# Side-chain edits to a minibinder against thioredoxin

Target, thioredoxin from Pandoraea commovens: MNNVTTISDFAQFRTFIIETDKLTVACFEQCSSTADKQFAAEFEAIANKYCDSARFLKAYLNECENVANDLGIQTTPTAVFFKDGKEVWNVPGVTPELLSQSIDYVLKN

Starting binder, 89 residues: MTVEEVLELFREELGEEPYERMKKLVEEYPEVRKAVESFAKNMKRSSVALSSEELKGEQFIYSVEKDGIVIHLMVAKGGISLSIRNKNN

Predicted complex (target, then binder):
């Protein structure tokens, strides 16, 4: 079972972050890079591990330019965390280790 | 704003130790300094990510929200991740 939802536009993105009280973790990626493909597999594994505590979204920059511009995404992968419709955390250059540490931190604080 | 004013947000919100740690990063890493300078100059979102196997110091995570400014700083094995933005944009 895949616990990662891929979003394709700003309206879909806003709907997902507003409709839940749970933490939402959105990762912005480039789909053509070998490094991004390796990260995507780790992101899916992390999403499966934390699926009871958070929702996980994925967006490709070239397909979600409006969202990326609104959030100021300059590098990939970048993870942005939302709670109650608001950005609460931002991790440019995210790695699987940084992502797991950030989730643990935000869930406890 | 100035770089010093951004650093003072760490002291005011988190205390002396987070301030000194952030100040050290700004002094040691030109890329971090430039990200802070960029935000201070134009008040637009700025970020930097560094990857280095030489980063073996203490790991820490800081979140600052003060005066309409939001800063997230993460230092972990092999990397620094910094994000600064104005809540209004």
């Amino acid at each position: 079972m895949n616990n990662v939802t891929t979003i394709s536009d700003f309206a879909q993105f806003r709907t997902f972050i507003i409709e839940t009280d749970k933490l939402t973790v959105a990762c912005f990626e480039q789909c053509s890079s070998t490094a991004d493909k390796q990260f995507a597999a780790e992101f899916e594994a992390i999403a499966n591990k934390y699926c009871d505590s958070a929702r996980f979204l994925k967006a490709y920059l070239n397909e979600c330019e409006n969202v990326a511009n609104d959030l100021g995404i300059q590098t990939t992968p970048t993870a942005v965390f939302f709670k109650d419709g608001k950005e609460v955390w931002n991790v440019p250059g995210v790695t699987p280790e940084l992502l797991s540490q950030s989730i643990d931190y935000v869930l406890k604080n | 704003m100035t770089v010093e004013e951004v650093l003072e947000l760490f002291r005011e919100e988190l205390g002396e130790e987070p301030y000194e740690r952030m100040k050290k990063l700004v002094e040691e890493y030109p890329e971090v300094r430039k990200a802070v300078e960029s935000f201070a100059k134009n008040m637009k979102r700025s970020s930097v990510a560094l990857s280095s196997e030489e980063l073996k110091g203490e790991q820490f995570i800081y979140s600052v929200e003060k005066d309409g400014i939001v800063i997230h700083l993460m230092v972990a094995k092999g990397g620094i991740s910094l994000s600064i933005r104005n809540k209004n944009n």

The binder lays four strands against a site centred on the target's W89, N90, V91 and P92. Helical target residues L98, Q101, S102 and Y105 adjoin this patch, while the target's E87 forms salt bridges with binder R45 and R85.

All structures and outcomes here reflect a computed view of the interface, not a laboratory measurement. Each trial makes one edit to the template, the best design so far, and is compared with it.

## 1. A49V

In the model, A49V renders the binder less sticky toward the target. A49, on the binder's first strand, only grazes target P92 and G93, and with valine the complex cannot be placed reliably. The branched side chain may need more room than this target loop allows, and alanine stays.

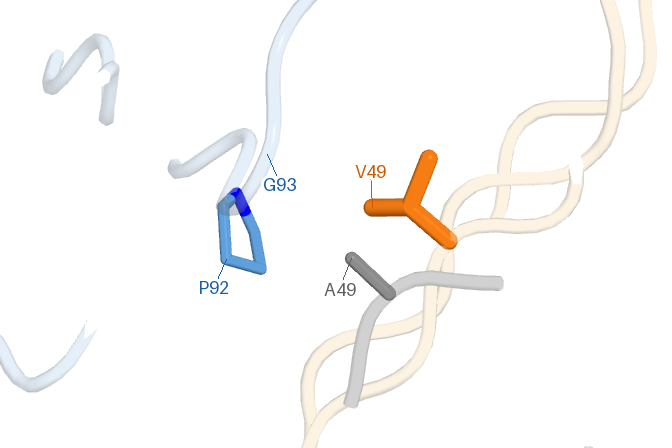
A49V near target P92 and G93, with the old side chain in gray, the new one in orange and target residues in blue. Only one of the repeated predictions is pictured each time, with dashes for its possible hydrogen bonds; some don't hold up in repeat predictions, and the text doesn't count them.

## 2. Q59T

On this prediction, Q59T would make little difference to binding. The loop residue Q59 hydrogen-bonds to target Q101, whereas the shorter threonine holds no lasting contact. Binder A49 meanwhile settles against target P92. The hydrogen bond appears dispensable or easily offset, and the template is unchanged.

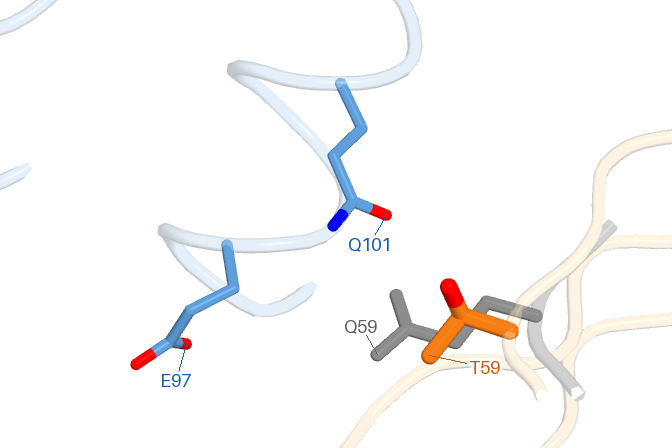
Q59T with target E97 and Q101.

## 3. M74Q

Following M74Q, the target is expected to be bound better than by the template. Methionine, on the third strand, rests against target W89, V91 and S102. Glutamine keeps the first two contacts, adds target L98, and hydrogen-bonds to W89, Q101 and the L98 backbone.

Its amide probably satisfies polar groups within this largely hydrophobic patch while filling similar space. The gain comes even though binder H72 loses its bond to the target's N90 backbone and binder S83 leaves target P92. M74Q is carried forward.

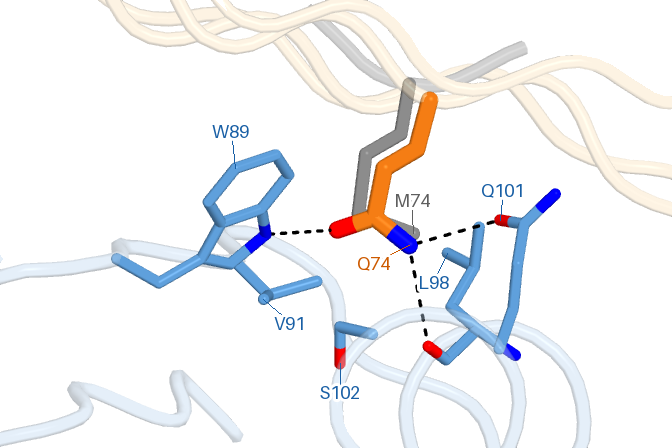
M74Q among target W89, V91, L98, Q101 and S102.

## 4. H72V

H72V seems to diminish predicted affinity sharply. H72, on the third strand, lies against target W89, and the valine variant has no dependable binding arrangement. A short, branched side chain probably cannot cover the tryptophan as a flat ring does. Histidine is retained.

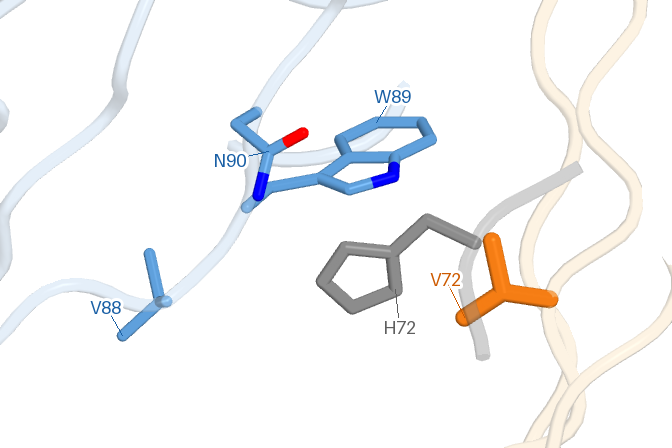
H72V beside target V88, W89 and N90.

## 5. A76L

For A76L, the computed result is that binding deteriorates. A76, on the third strand, touches L98 in the target's helix. Leucine leaves the docking uncertain, perhaps because it is too long for the gap, and is not adopted.

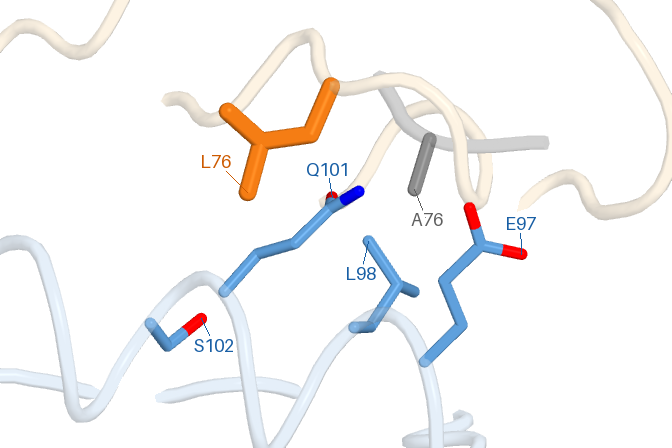
A76L with target E97, L98, Q101 and S102.

## 6. R45Q

As modelled, R45Q leaves the binder far less able to hold the target. From a binder loop, R45 forms a salt bridge with target E87, hydrogen-bonds to the target's L71 backbone and leans on L71 and G72. No reliable complex emerges with glutamine, which lacks the charge and reach that these contacts probably require. Arginine stays.

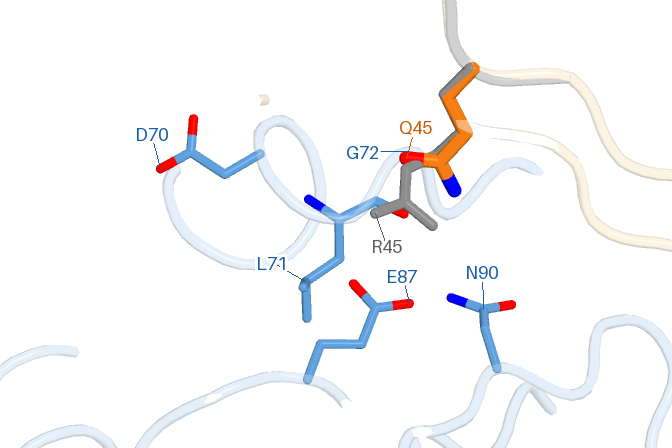
R45Q laid onto the earlier design's pose, with target D70, L71, G72, E87 and N90.

## 7. Q74A

The prediction is that Q74A would make binding weaker. Alanine cannot reproduce binder Q74's hydrogen bonds to target W89, Q101 and the L98 backbone, and the variant's placement is uncertain. Losing both the amide and its bulk plausibly leaves a gap. The template keeps glutamine.

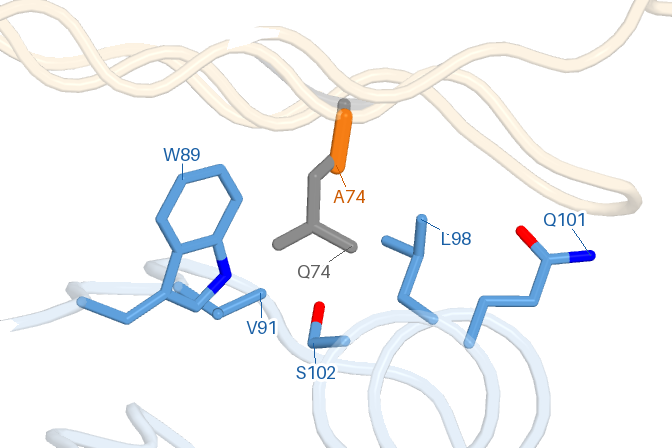
Q74A among target W89, V91, L98, Q101 and S102.

## 8. Q74V

After Q74V, the target is predicted to be bound less well than by the template. Valine still touches target W89 and L98 but loses V91 and glutamine's hydrogen bonds. New bonds from binder Q59 to target Q101 and from binder H72 to the target's N90 backbone do not make up the difference. Glutamine stays, and its advantage over methionine, alanine and valine suggests that polar contacts matter here.

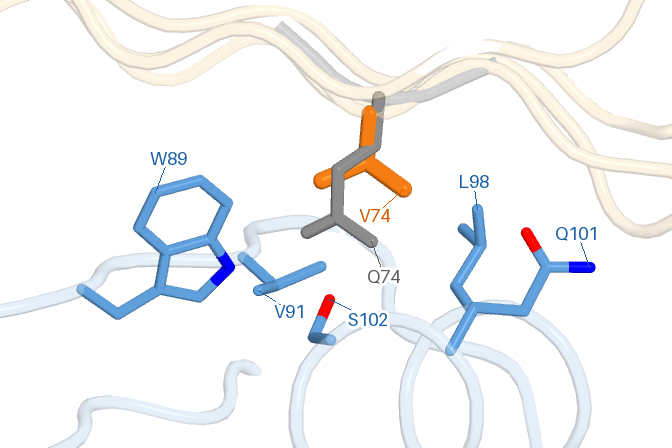
Q74V among target W89, V91, L98, Q101 and S102.

## 9. A76V

A76V seems to leave modelled affinity intact. Valine extends alanine's contact with target L98 to E97 and Q101, while binder Q74 loses touch with target V91. These changes may cancel out. Valine is tolerated where the longer leucine is not, but the template retains alanine.

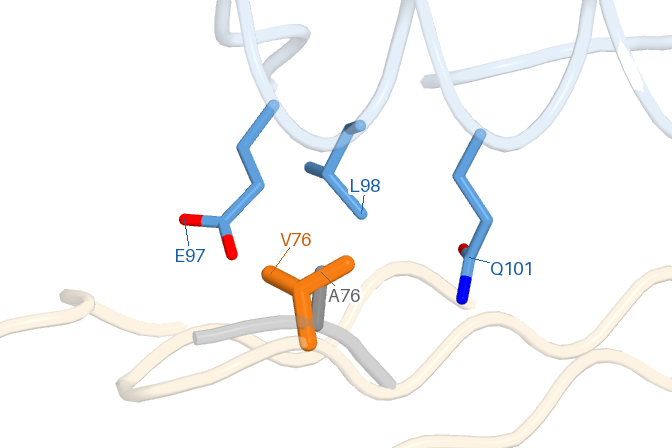
A76V with target E97, L98 and Q101.

## 10. A49L

The finding for A49L is that predicted binding deteriorates severely. In the template, A49 sits against target P92, and leucine yields no trustworthy complex. Together with the valine result, this suggests a tight space that suits a small side chain. The edit is dropped.

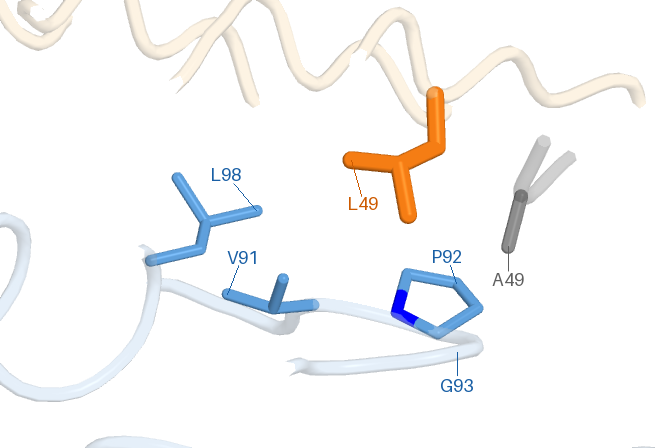
A49L near target V91, P92, G93 and L98.

## 11. K77R

In the model, K77R greatly loosens the binder's grip on the target. The loop residue K77 lies against target E97, whereas the arginine variant cannot be positioned with confidence. Both side chains are positive, and the contacts do not explain so large a loss. Lysine is kept.

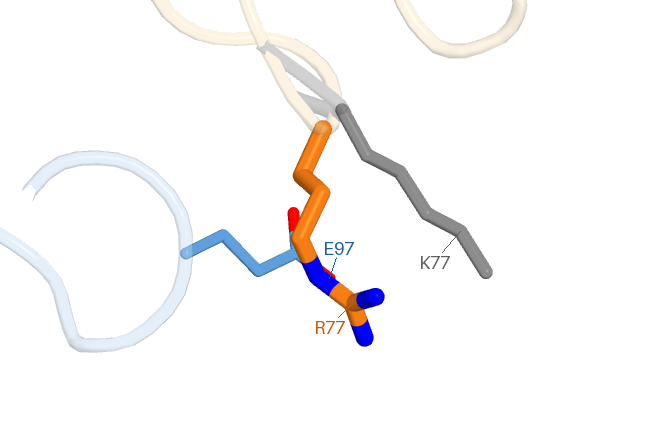
K77R laid onto the earlier design's pose, with target E97.

## 12. A76H

By this calculation, A76H would weaken binding. Histidine touches target L98, as alanine does. Binder H72 gains hydrogen bonds to the target backbone at V88 and N90, and binder Q74 gains one to target S102 but loses contact with V91. The contacts give no clear cause, although the ring, like leucine, may be too large here. Alanine remains.

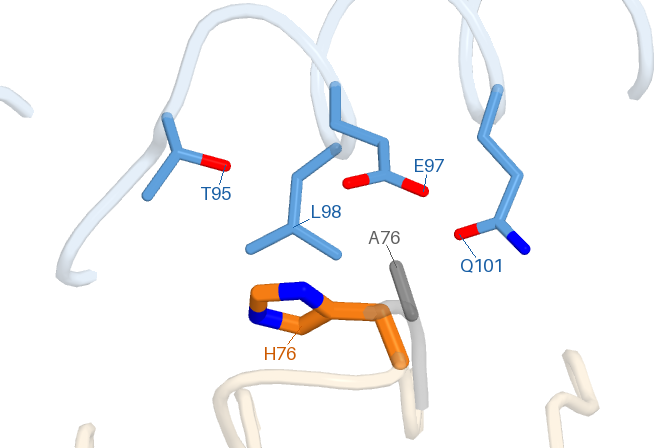
A76H with target T95, E97, L98 and Q101.

## 13. S81A

With S81A, the target is expected to be held more tightly than by the template. On the fourth strand, serine's hydrogen bond to the target's P92 backbone gives way to nonpolar contact with that proline. Binder I61 also gains contact with target S102, while binder R45 loses target G72. A methyl group may suit the proline ring and cost less to bury than a hydroxyl. S81A joins the template.

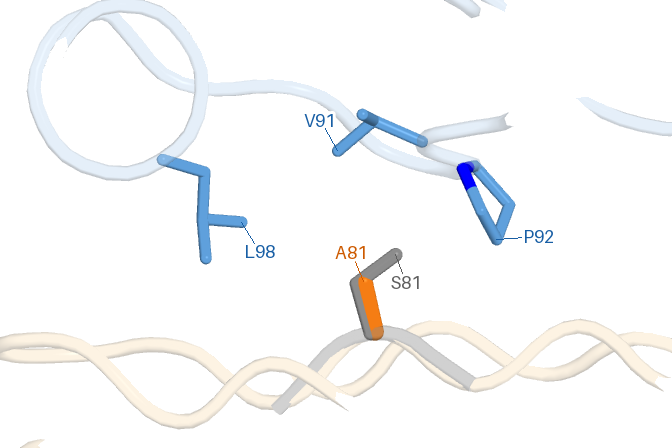
S81A beside target V91, P92 and L98.

## 14. F60H

F60H appears to reduce computed affinity greatly. At this second-strand position, either ring only brushes target Q101. Elsewhere, binder V75 loses its backbone hydrogen bond to Q101 and binder I61 parts from target S102, although binder Q74 gains a bond to S102. Phenylalanine may act indirectly by supporting the binder's sheet, and it is retained.

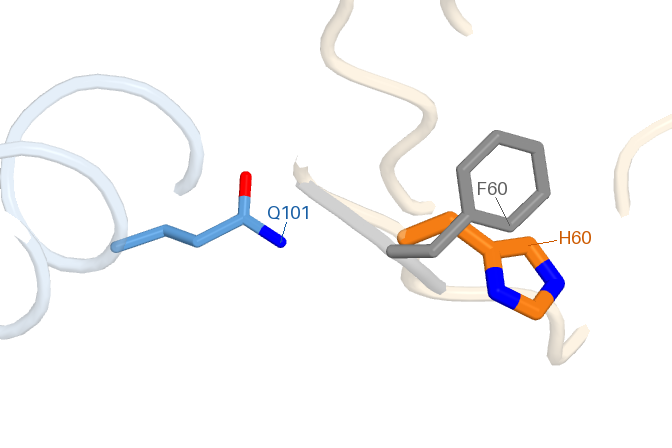
F60H near target Q101.

## 15. G79R

For G79R, predicted binding improves greatly. Glycine, on the fourth strand, scarcely reaches target L98. Arginine lies along target T95 and L98 and hydrogen-bonds to the G93 backbone, so its long chain and polar tip probably engage surface that was little used.

Binder H72 also gains a bond to the target's V88 backbone, and binder K77 meets target E97, while binder A76 loses contact with L98. G79R is carried forward.

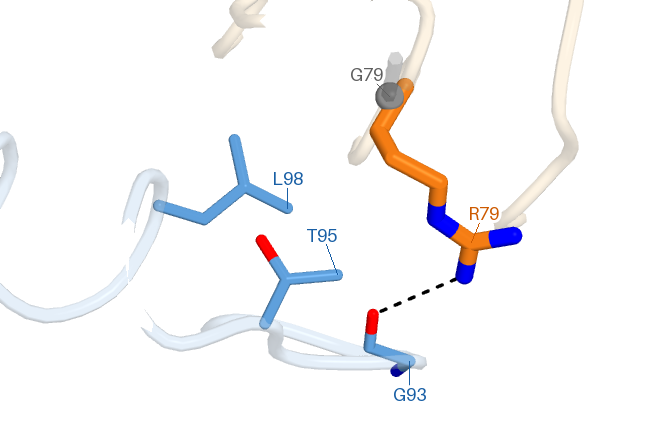
G79R with target G93, T95 and L98.

## 16. L50V

As modelled, L50V makes the binder about as sticky toward the target as before. Neither side chain at this first-strand position keeps contact with the target, which may explain the tolerance, although binder A49 loses its contact with target P92. The template is unchanged.

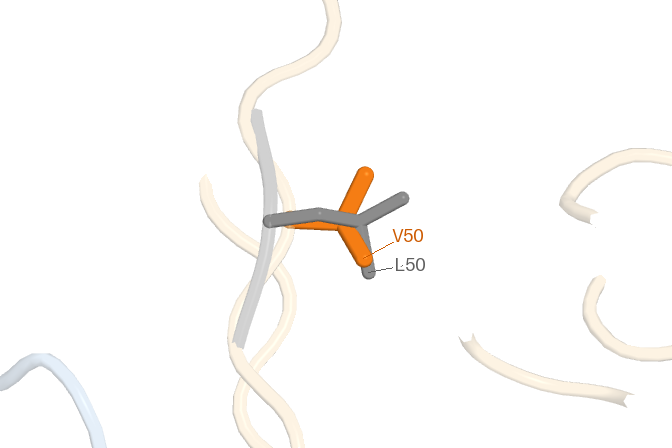
L50V, with no target residue close enough to be drawn.

## The best design and the target's preferences

The best design combines M74Q, S81A and G79R. It has a confidently modelled interface and is predicted to bind far better than the start.

Final binder: MTVEEVLELFREELGEEPYERMKKLVEEYPEVRKAVESFAKNMKRSSVALSSEELKGEQFIYSVEKDGIVIHLQVAKGRIALSIRNKNN

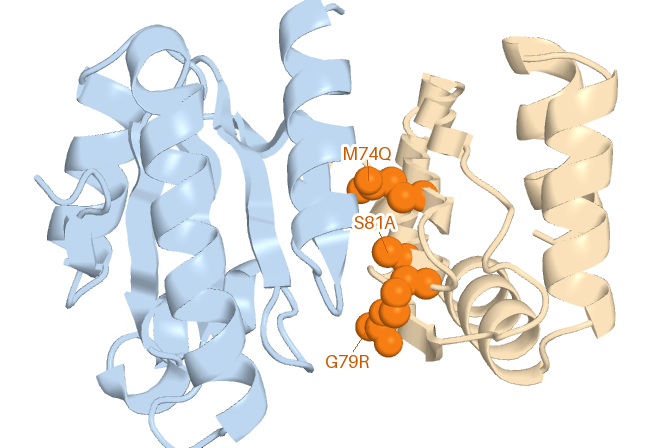
The final complex, with the target in pale blue, the binder in pale orange and side chains that differ from the start as orange spheres.

At the centre of the site, the predictions favor glutamine at binder position 74, where it both fills space and hydrogen-bonds among target W89, L98 and Q101. Binder H72 supplies a ring against W89, joined by the untested I61 and S63. Toward the edges, the predictions favor arginine at 45 for target E87 and L71, and at 79 for target G93, T95 and L98. Alanine is preferred at binder positions 49 and 81, facing target P92.

They disfavor larger side chains at binder position 49, leucine or histidine at 76, nonpolar replacements at 74, and shorter residues at 45 or 72. They also favor keeping binder F60 and K77, where even seemingly mild substitutions carry a large predicted cost.